The surface that the binder covered on its target, a SOUL heme-binding protein from Chlamydiota, took in one face of a helix, the loop that follows it, and a neighbouring stretch rich in proline and hydrophobic residues. The binder was a helical miniprotein of 73 residues. Nothing here was measured; every structure and every effect on binding was predicted.

Target sequence: MANKKDRPKYLVLKKWGNFEIRQYEPRVIAQTAIQNDFEQAIKEGFNLLAAYIFGQNATEAKIAMTAPVEQREDATKKNWLIAFSMPEKYKLSELPSPKDPRITLKQIEKQKRAALVFSGFCTEKKAAQNTNLLLELIEQHGYTSSGPCILARYDPPWTLPCFRRNELLFVIH

Starting binder: SSRREIRRRMREIWSEIRDIVEDPPEFDEDIDRLERLINSGDPGLDEEILEALRLMLEFLRFLQGIQREIASR

Backbone model:
């Protein structure tokens, strides 16, 4: 069973029920920008990134799939950014170039995040409601958020809703 | 229950797919298992489970297509 080692590493600094302050370790991500609606963008982005890790890359390398898949708006608000974290053992320089030019490999430095954990369907409306709650909790705990809200989905779409783990996150300072 | 066992089998198949690092899964075998389960008439197969199985099957066929394209070169 390798599912827990296939997740980004973080330390929980503080926890209040389903609200957490976390310190994330550096990691490499594969990211793609998709111009589509909220639901279609995750489907398209997931498939493109899955193709990359299953061999649609310069060396036809197979790379272990991690969880979660992350979804956030880009700075223009025209695109959804979909991202996989690469397994911890890979440095950016060790990863094969994607064949699809829409995929970018990026180094993410250590960062602090606030997280709100929830289960069930993650519709755009439910995400918006929980985003407002998360922003309020961030402020109440003396932090400043930066960048867009990040939605993290830990389970594939065939997982029953009551068992799905979802998180909303902000980078905080 | 039948439903609980079906869900356990789905998690096992997904775990095999997620662990593709050194020895890729036999997509034909996993696809056959899902097709047989979908067509089995098992009383644990409510509409929600069937929808989940069909989504999983669609994804496996997508991955199989990628693997076959690479192998055909």
């Amino acid at each position: 069973m390798a599912n827990k080692k296939d997740r980004p590493k973080y330390l929980v600094l503080k926890k209040w029920g389903n609200f957490e302050i976390r310190q994330y370790e550096p990691r490499v991500i594969a990211q793609t920008a998709i111009q589509n609606d909220f639901e279609q963008a995750i489907k398209e982005g997931f498939n493109l990134l899955a193709a990359y890790i299953f061999g649609q890359n310069a060396t036809e390398a197979k790379i272990a799939m991690t969880a979660p898949v992350e979804q956030r708006e880009d700075a223009t608000k025209k695109n959804w950014l979909i991202a996989f974290s690469m397994p911890e053992k890979y440095k950016l320089s060790e990863l094969p170039s994607p064949k699809d030019p829409r995929i970018t490999l990026k180094q993410i430095e250590k960062q602090k995040r606030a997280a709100l954990v929830f289960s069930g369907f993650c519709t755009e409306k439910k995400a918006a409601q929980n985003t407002n709650l998360l922003l309020e909790l961030i402020e109440q705990h003396g932090y400043t958020s930066s960048g867009p809200c990040i939605l993290a989905r830990y389970d594939p779409p065939w997982t029953l809703p009551c068992f799905r783990r979802n998180e909303l996150l902000f980078v905080i300072h | 229950s039948s439903r609980r066992e079906i869900r356990r089998r789905m998690r096992e198949i997904w775990s095999e797919i997620r662990d593709i690092v050194e020895d890729p899964p036999e997509f034909d075998e996993d696809i056959d298992r899902l097709e047989r389960l979908i067509n089995s008439g098992d009383p644990g197969l409510d509409e929600e489970i069937l929808e989940a199985l069909r989504l999983m099957l669609e994804f496996l066929r997508f991955l199989q297509g990628i693997q076959r394209e690479i192998a055909s070169r």

Each design was made from, and compared with, the best one so far, called the reference. The starting binder was the first reference.

M56N with E69F was predicted to weaken binding greatly. On the binder's third helix, Met56 had rested against target Trp158, and Glu69 had hydrogen-bonded to target Gln56. The mutant could not be placed reliably on the target, and the loss of either contact may have been responsible.

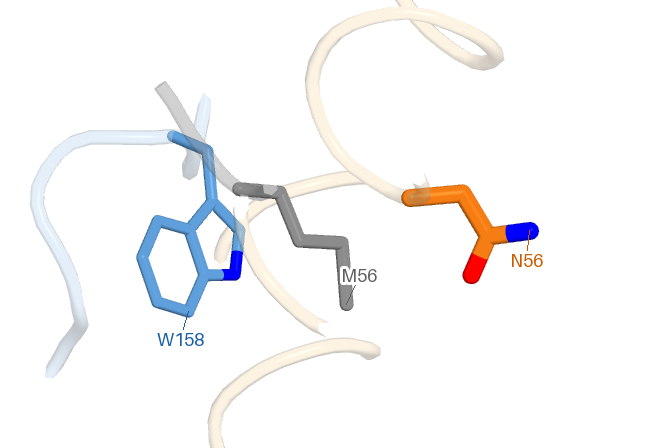
M56N beside target Trp158, overlaid on the reference pose, with the old side chain gray, the new one orange and target residues blue. In every panel, a dashed line is a polar contact in that particular model; the text follows the consensus of the predictions, so the two can differ.

The W14Y, R18I mutant was expected to bind less avidly than the reference. In the binder's first helix, Trp14 had nestled among target Met65, Pro156 and Trp158, whereas Arg18 only grazed the surface. No dependable complex emerged, perhaps because tyrosine cannot cover as much surface as tryptophan.

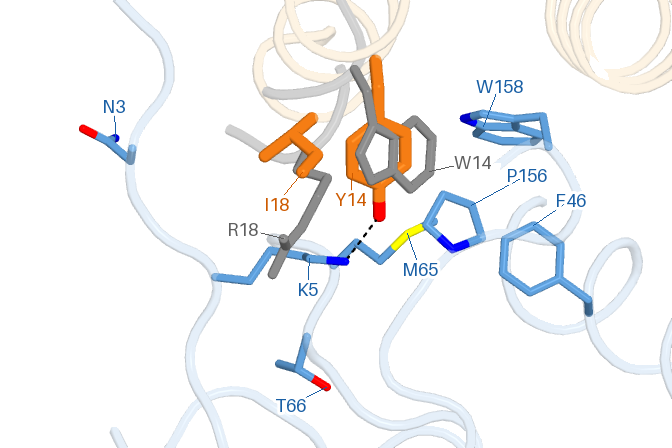
W14Y and R18I near target Asn3, Phe46, Met65, Pro156 and Trp158.

V21Y with I66K: a far worse predicted binder. The binder's loop residue Val21 had hardly reached target Lys62, but its Ile66 had lain against target Ala51 and Gln56. A charge in that snug site could have been costly, though the mutant's position was too uncertain to tell.

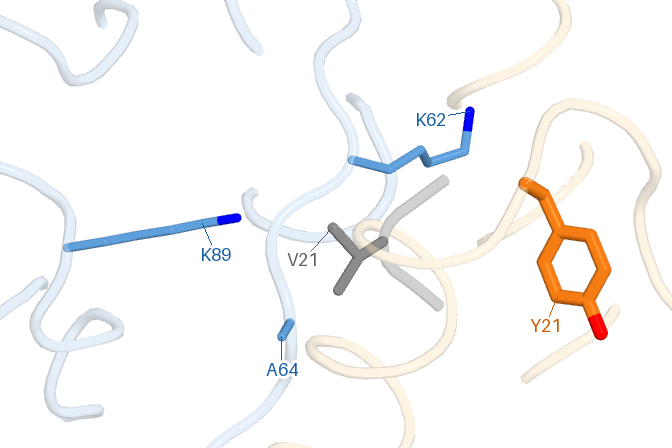
V21Y overlaid on the reference pose, near target Lys62, Ala64 and Lys89.

R7M, I49L and L55E together improved computed binding. Binder Leu55 had only brushed target Pro157 and Trp158, whereas Glu55 formed a salt bridge with target Lys43. Binder Met7 kept the arginine's contacts with target Leu160 and Phe163, plausibly suiting that oily patch better, and position 49 stayed peripheral. Elsewhere, binder Trp14 reached target Phe46 and binder Gln67 hydrogen-bonded to the backbone of target Phe54, while binder Glu69 lost its hydrogen bond. All three substitutions were carried forward, their separate contributions unknown.

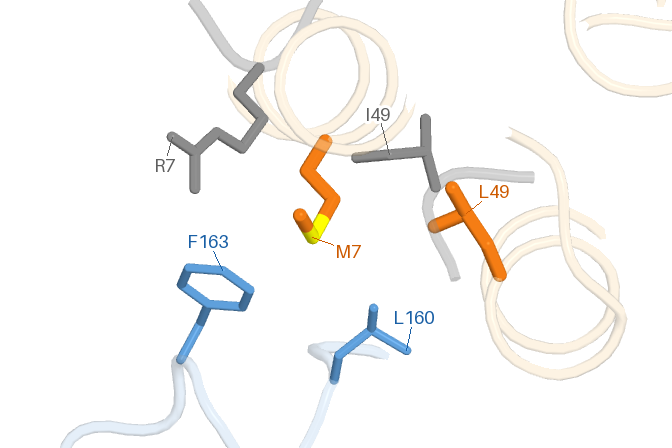
R7M and I49L beside target Leu160 and Phe163.

The E55W, L63M, I70R mutant was modelled as binding less avidly than this new reference. Binder Trp55 traded the salt bridge for packing against target Lys43, Pro157 and Trp158, and Met63, like the leucine, met target Phe54. Binder Arg70 paired with target Glu60 and bonded to the Phe54 backbone, which binder Gln67 released, but it also approached target Lys62. Repulsion there and the lost bridge may have outweighed the gains.

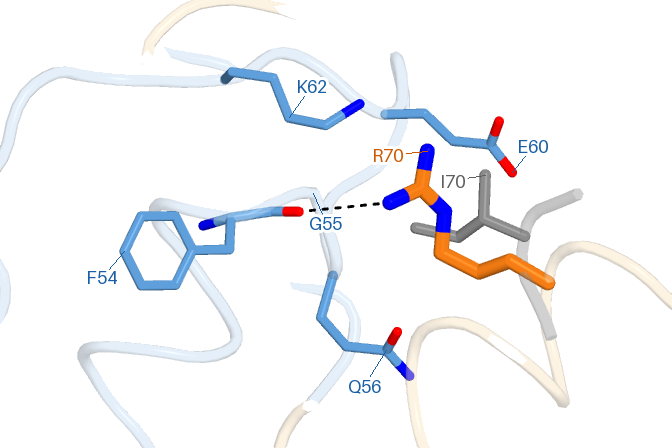
I70R among target Phe54, Gly55, Gln56, Glu60 and Lys62.

F27M with F59L: a much poorer binder in prediction, with no trustworthy placement. Phe27, in the binder's second helix, had touched target Phe54, and binder Phe59 had spanned target Phe46, Ala50 and Trp158. The smaller side chains probably could not replace one or both rings.

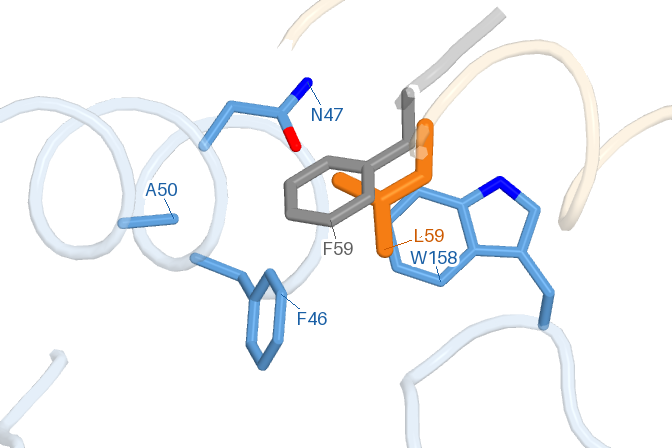
F59L among target Phe46, Asn47, Ala50 and Trp158.

F62M with Q67M weakened predicted binding. Binder Met62 kept the phenylalanine's contact with target Asn47 but lost Ala51. Binder Met67 leaned on target Lys62 instead of hydrogen-bonding to the Phe54 backbone, since methionine lacks glutamine's amide. Either loss could have mattered.

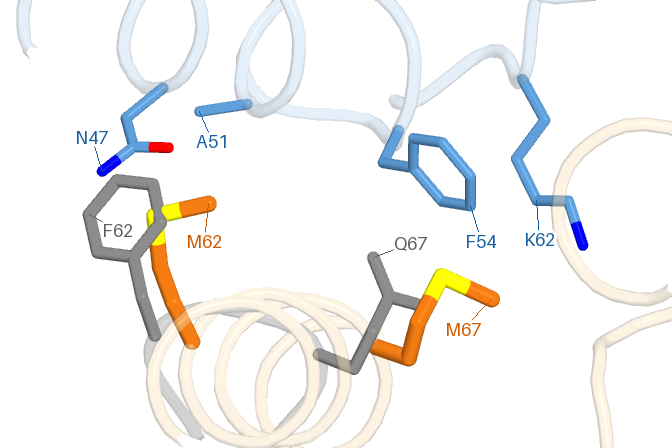
F62M and Q67M with target Asn47, Ala51, Phe54 and Lys62.

The R3K, E55D, M56L mutant was expected to bind far less avidly than the reference, and its position was unresolved. Binder Arg3 had been marginal, so the other substitutions seemed likelier causes. The shorter aspartate might not have reached target Lys43, and branched leucine might have fitted target Trp158 poorly.

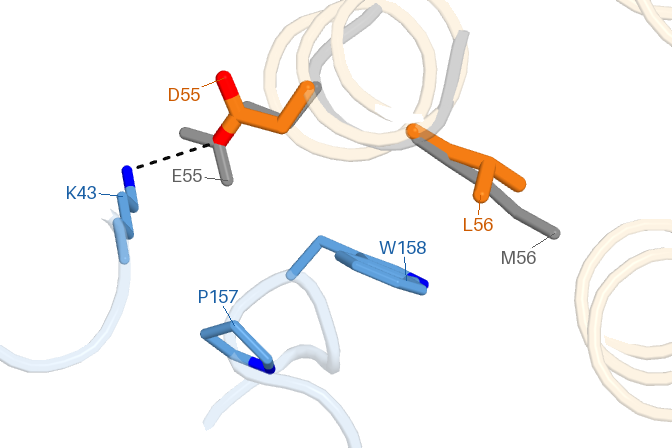
E55D and M56L beside target Lys43, Pro157 and Trp158.

R3N with R73M: a worse binder, as computed. Binder position 3 lost its faint contact with target Leu160 and Phe163. At the binder's C terminus, Met73 gave up a salt bridge to target Glu60, which may have cost more than was gained by removing a positive charge near target Lys99.

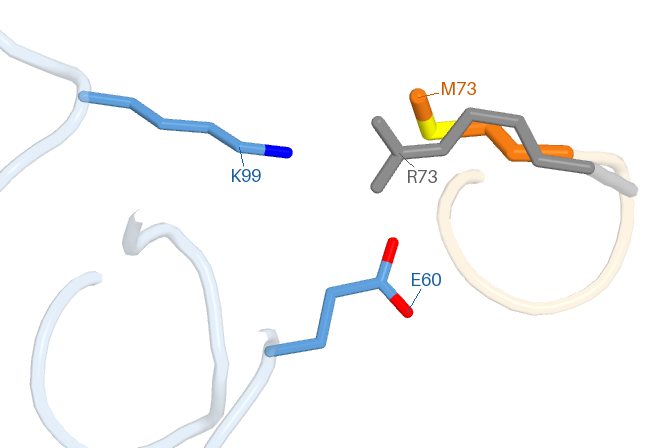
R73M near target Glu60 and Lys99.

I20P with M56F was predicted to improve binding. In a binder loop, Ile20 had made no lasting contact, but Pro20 settled against target Phe54, Lys62 and Ile63, and binder Arg18 gained a backbone-to-backbone hydrogen bond with target Met65. Binder Phe56 stayed on target Trp158, now ring against ring. A stiffer loop, broader aromatic packing or both could explain the gain, and both substitutions entered the reference.

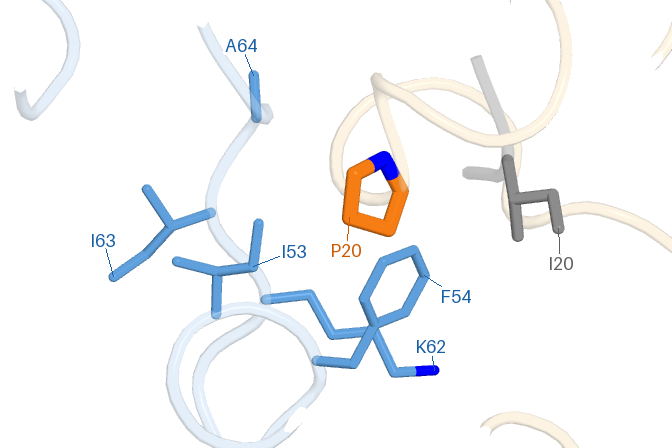
I20P with target Ile53, Phe54, Lys62, Ile63 and Ala64.

The A52F, F56L, I70A mutant was expected to bind much less avidly than the reference. It removed the ring facing target Trp158, added bulk one helical turn away, and trimmed the side chain lying on target Gly55 and Glu60. Without a credible complex, crowding and lost packing could not be told apart.

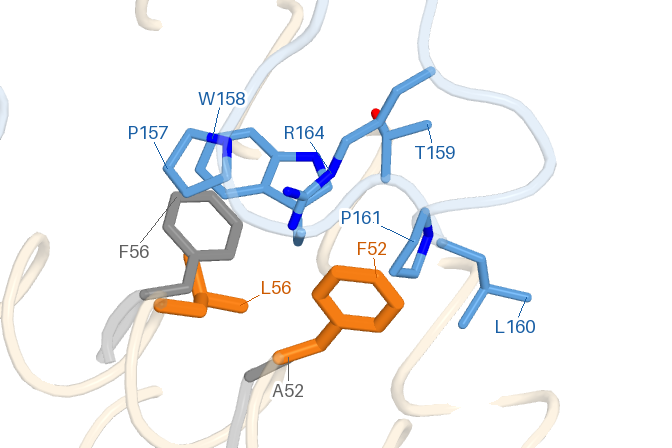
A52F and F56L near target Pro157, Trp158, Thr159 and Leu160.

I17V with P25L: a better predicted binder, and the new reference. Binder Pro25 had lacked a steady partner, whereas Leu25 reached from the loop to target Phe54 and Lys62, plausibly extending the nonpolar cover there. Binder position 17 still only skimmed target Phe54. Farther off, binder Met7 added target Thr159, and binder Arg11 gained a salt bridge to target Asp155 and a hydrogen bond to the Phe163 backbone, although binder Arg18 lost its backbone bond.

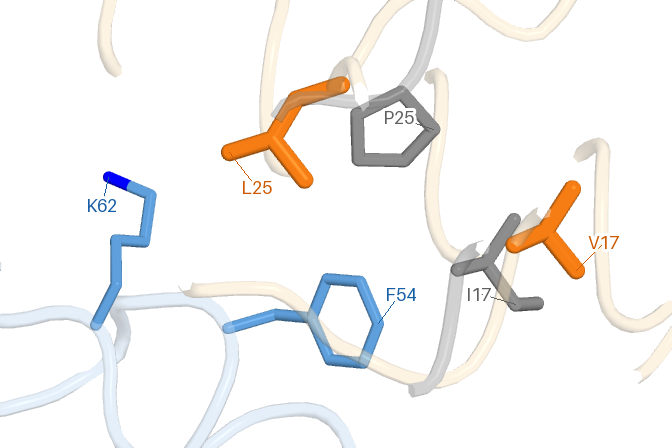
P25L and I17V beside target Phe54 and Lys62.

W14Y with A52E sharply weakened modelled binding and left the complex ill-defined. Binder Trp14 had joined target Phe46, Met65, Pro156 and Trp158, while binder Ala52 had sat at the edge of target Trp158 and Leu160. A smaller ring and a charge beside hydrophobic groups were both plausible liabilities.

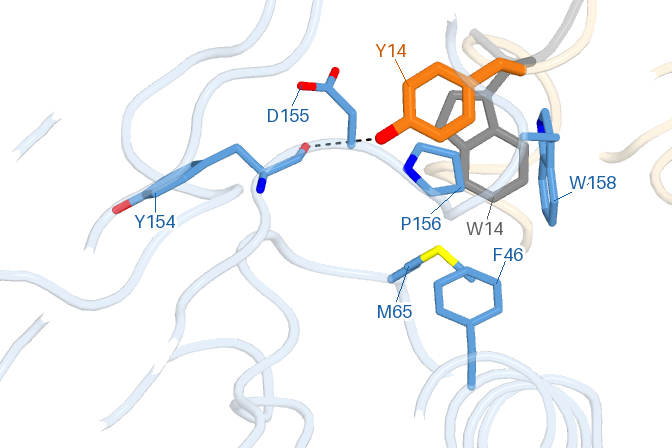
W14Y among target Phe46, Met65, Pro156 and Trp158.

The F56H, I66N mutant was predicted to bind far less avidly than the reference. Both substitutions put polar groups at packing sites, one facing target Trp158 and the other target Ala51 and Gln56. Such groups are costly to strip of water, which may be why no convincing arrangement was found.

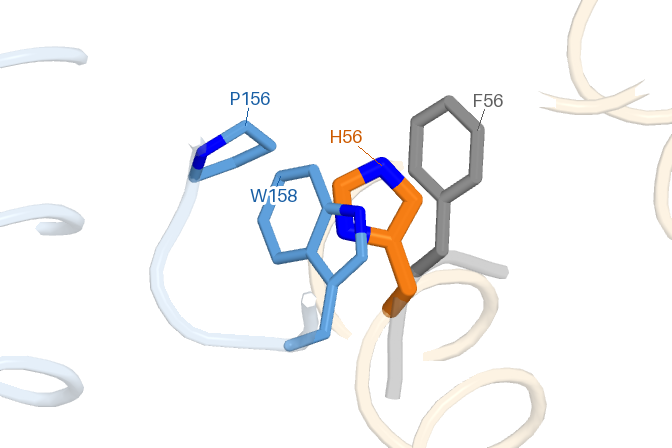
F56H overlaid on the reference pose, beside target Pro156 and Trp158.

W14F with F59I: a far worse binder by prediction, again of uncertain placement. Binder Trp14 and Phe59 had each touched both Phe46 and Trp158 of the target. The replacements were still hydrophobic, suggesting that size and shape mattered at one or both positions.

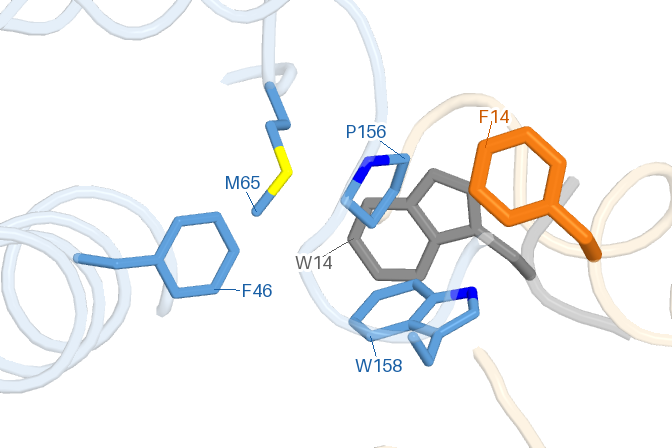
W14F with target Phe46, Met65, Pro156 and Trp158.

R3S with A52E greatly weakened computed binding. Binder Ser3 lost touch with the target, while Glu52 made more contact than alanine had, pressing on target Trp158, Thr159 and Leu160 and hydrogen-bonding to the Leu160 backbone. Although binder Arg18 regained its backbone bond, binder Arg11 lost its salt bridge and hydrogen bond, and Met7 left target Thr159. Accommodating the glutamate may have shifted the first helix.

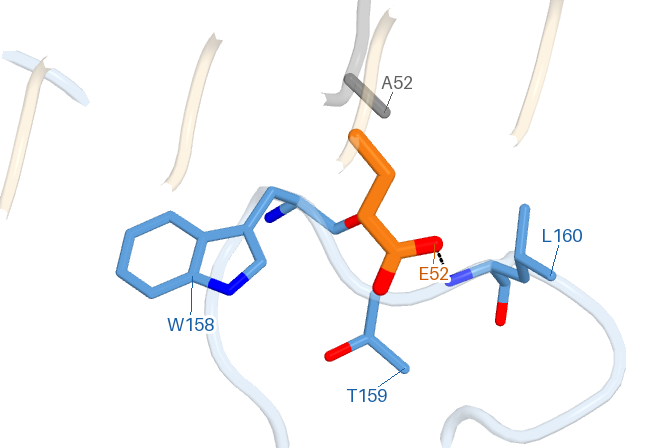
A52E against target Trp158, Thr159 and Leu160.

The P20L, I70M mutant was expected to bind far less avidly than the reference. Binder Met70 preserved the contacts with target Gly55 and Glu60, but Leu20 lost proline's hold on target Ile53, Phe54 and Lys62. Binder Val21 and Leu25 also came off that lysine, and Arg18 off target Met1, suggesting that proline had organized the loop.

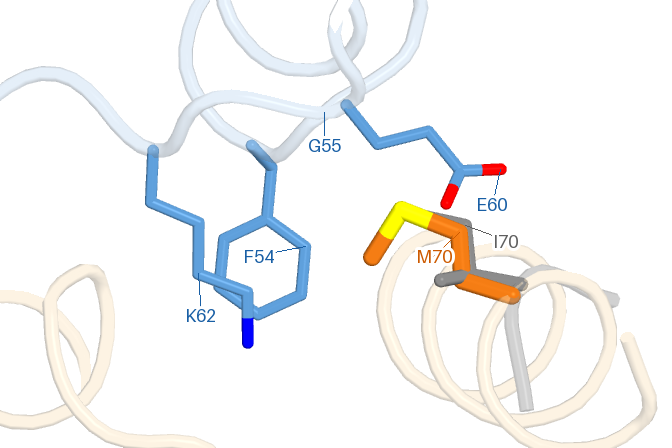
I70M near target Phe54, Gly55, Glu60 and Lys62.

The best design overall carried R7M, I17V, I20P, P25L, I49L, L55E and M56F, and was predicted to bind far better than the starting binder.

Final binder: SSRREIMRRMREIWSEVRDPVEDPLEFDEDIDRLERLINSGDPGLDEELLEALREFLEFLRFLQGIQREIASR

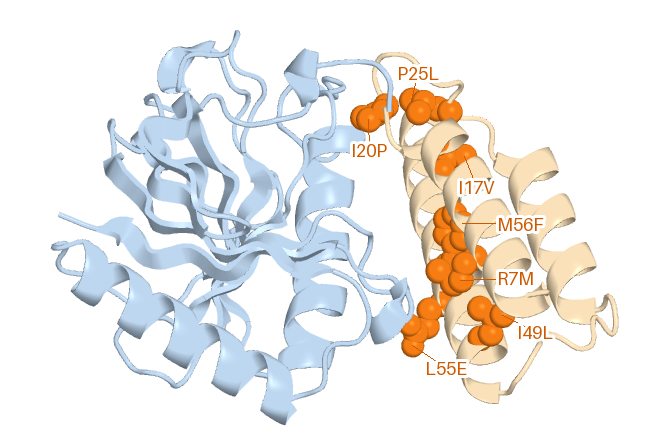
The whole final complex, with the target pale blue, the binder pale orange and side chains that differ from the start as orange spheres.

The predictions favored an aromatic core around target Trp158 and Phe46, supplied by binder Trp14, Phe56 and Phe59, with Met7 on the adjacent Leu160 and Phe163 patch of the target. They favored proline at binder position 20 and leucine at 25 to cover target Phe54 and Lys62, and binder Phe62, Leu63, Ile66 and Ile70 along the target's helix and following loop. The preferred polar pairs were binder Glu55 with target Lys43, binder Arg11 with target Asp155, and binder Gln67 with the target's Phe54 backbone, and keeping binder Arg73 also seemed useful. Since substitutions always came in groups, each of these preferences remained an inference. On the same terms, the predictions argued against shrinking the core rings, putting bulk or charge at binder position 52, making 56 or 66 polar, and giving up the glutamate at 55 or the proline at 20.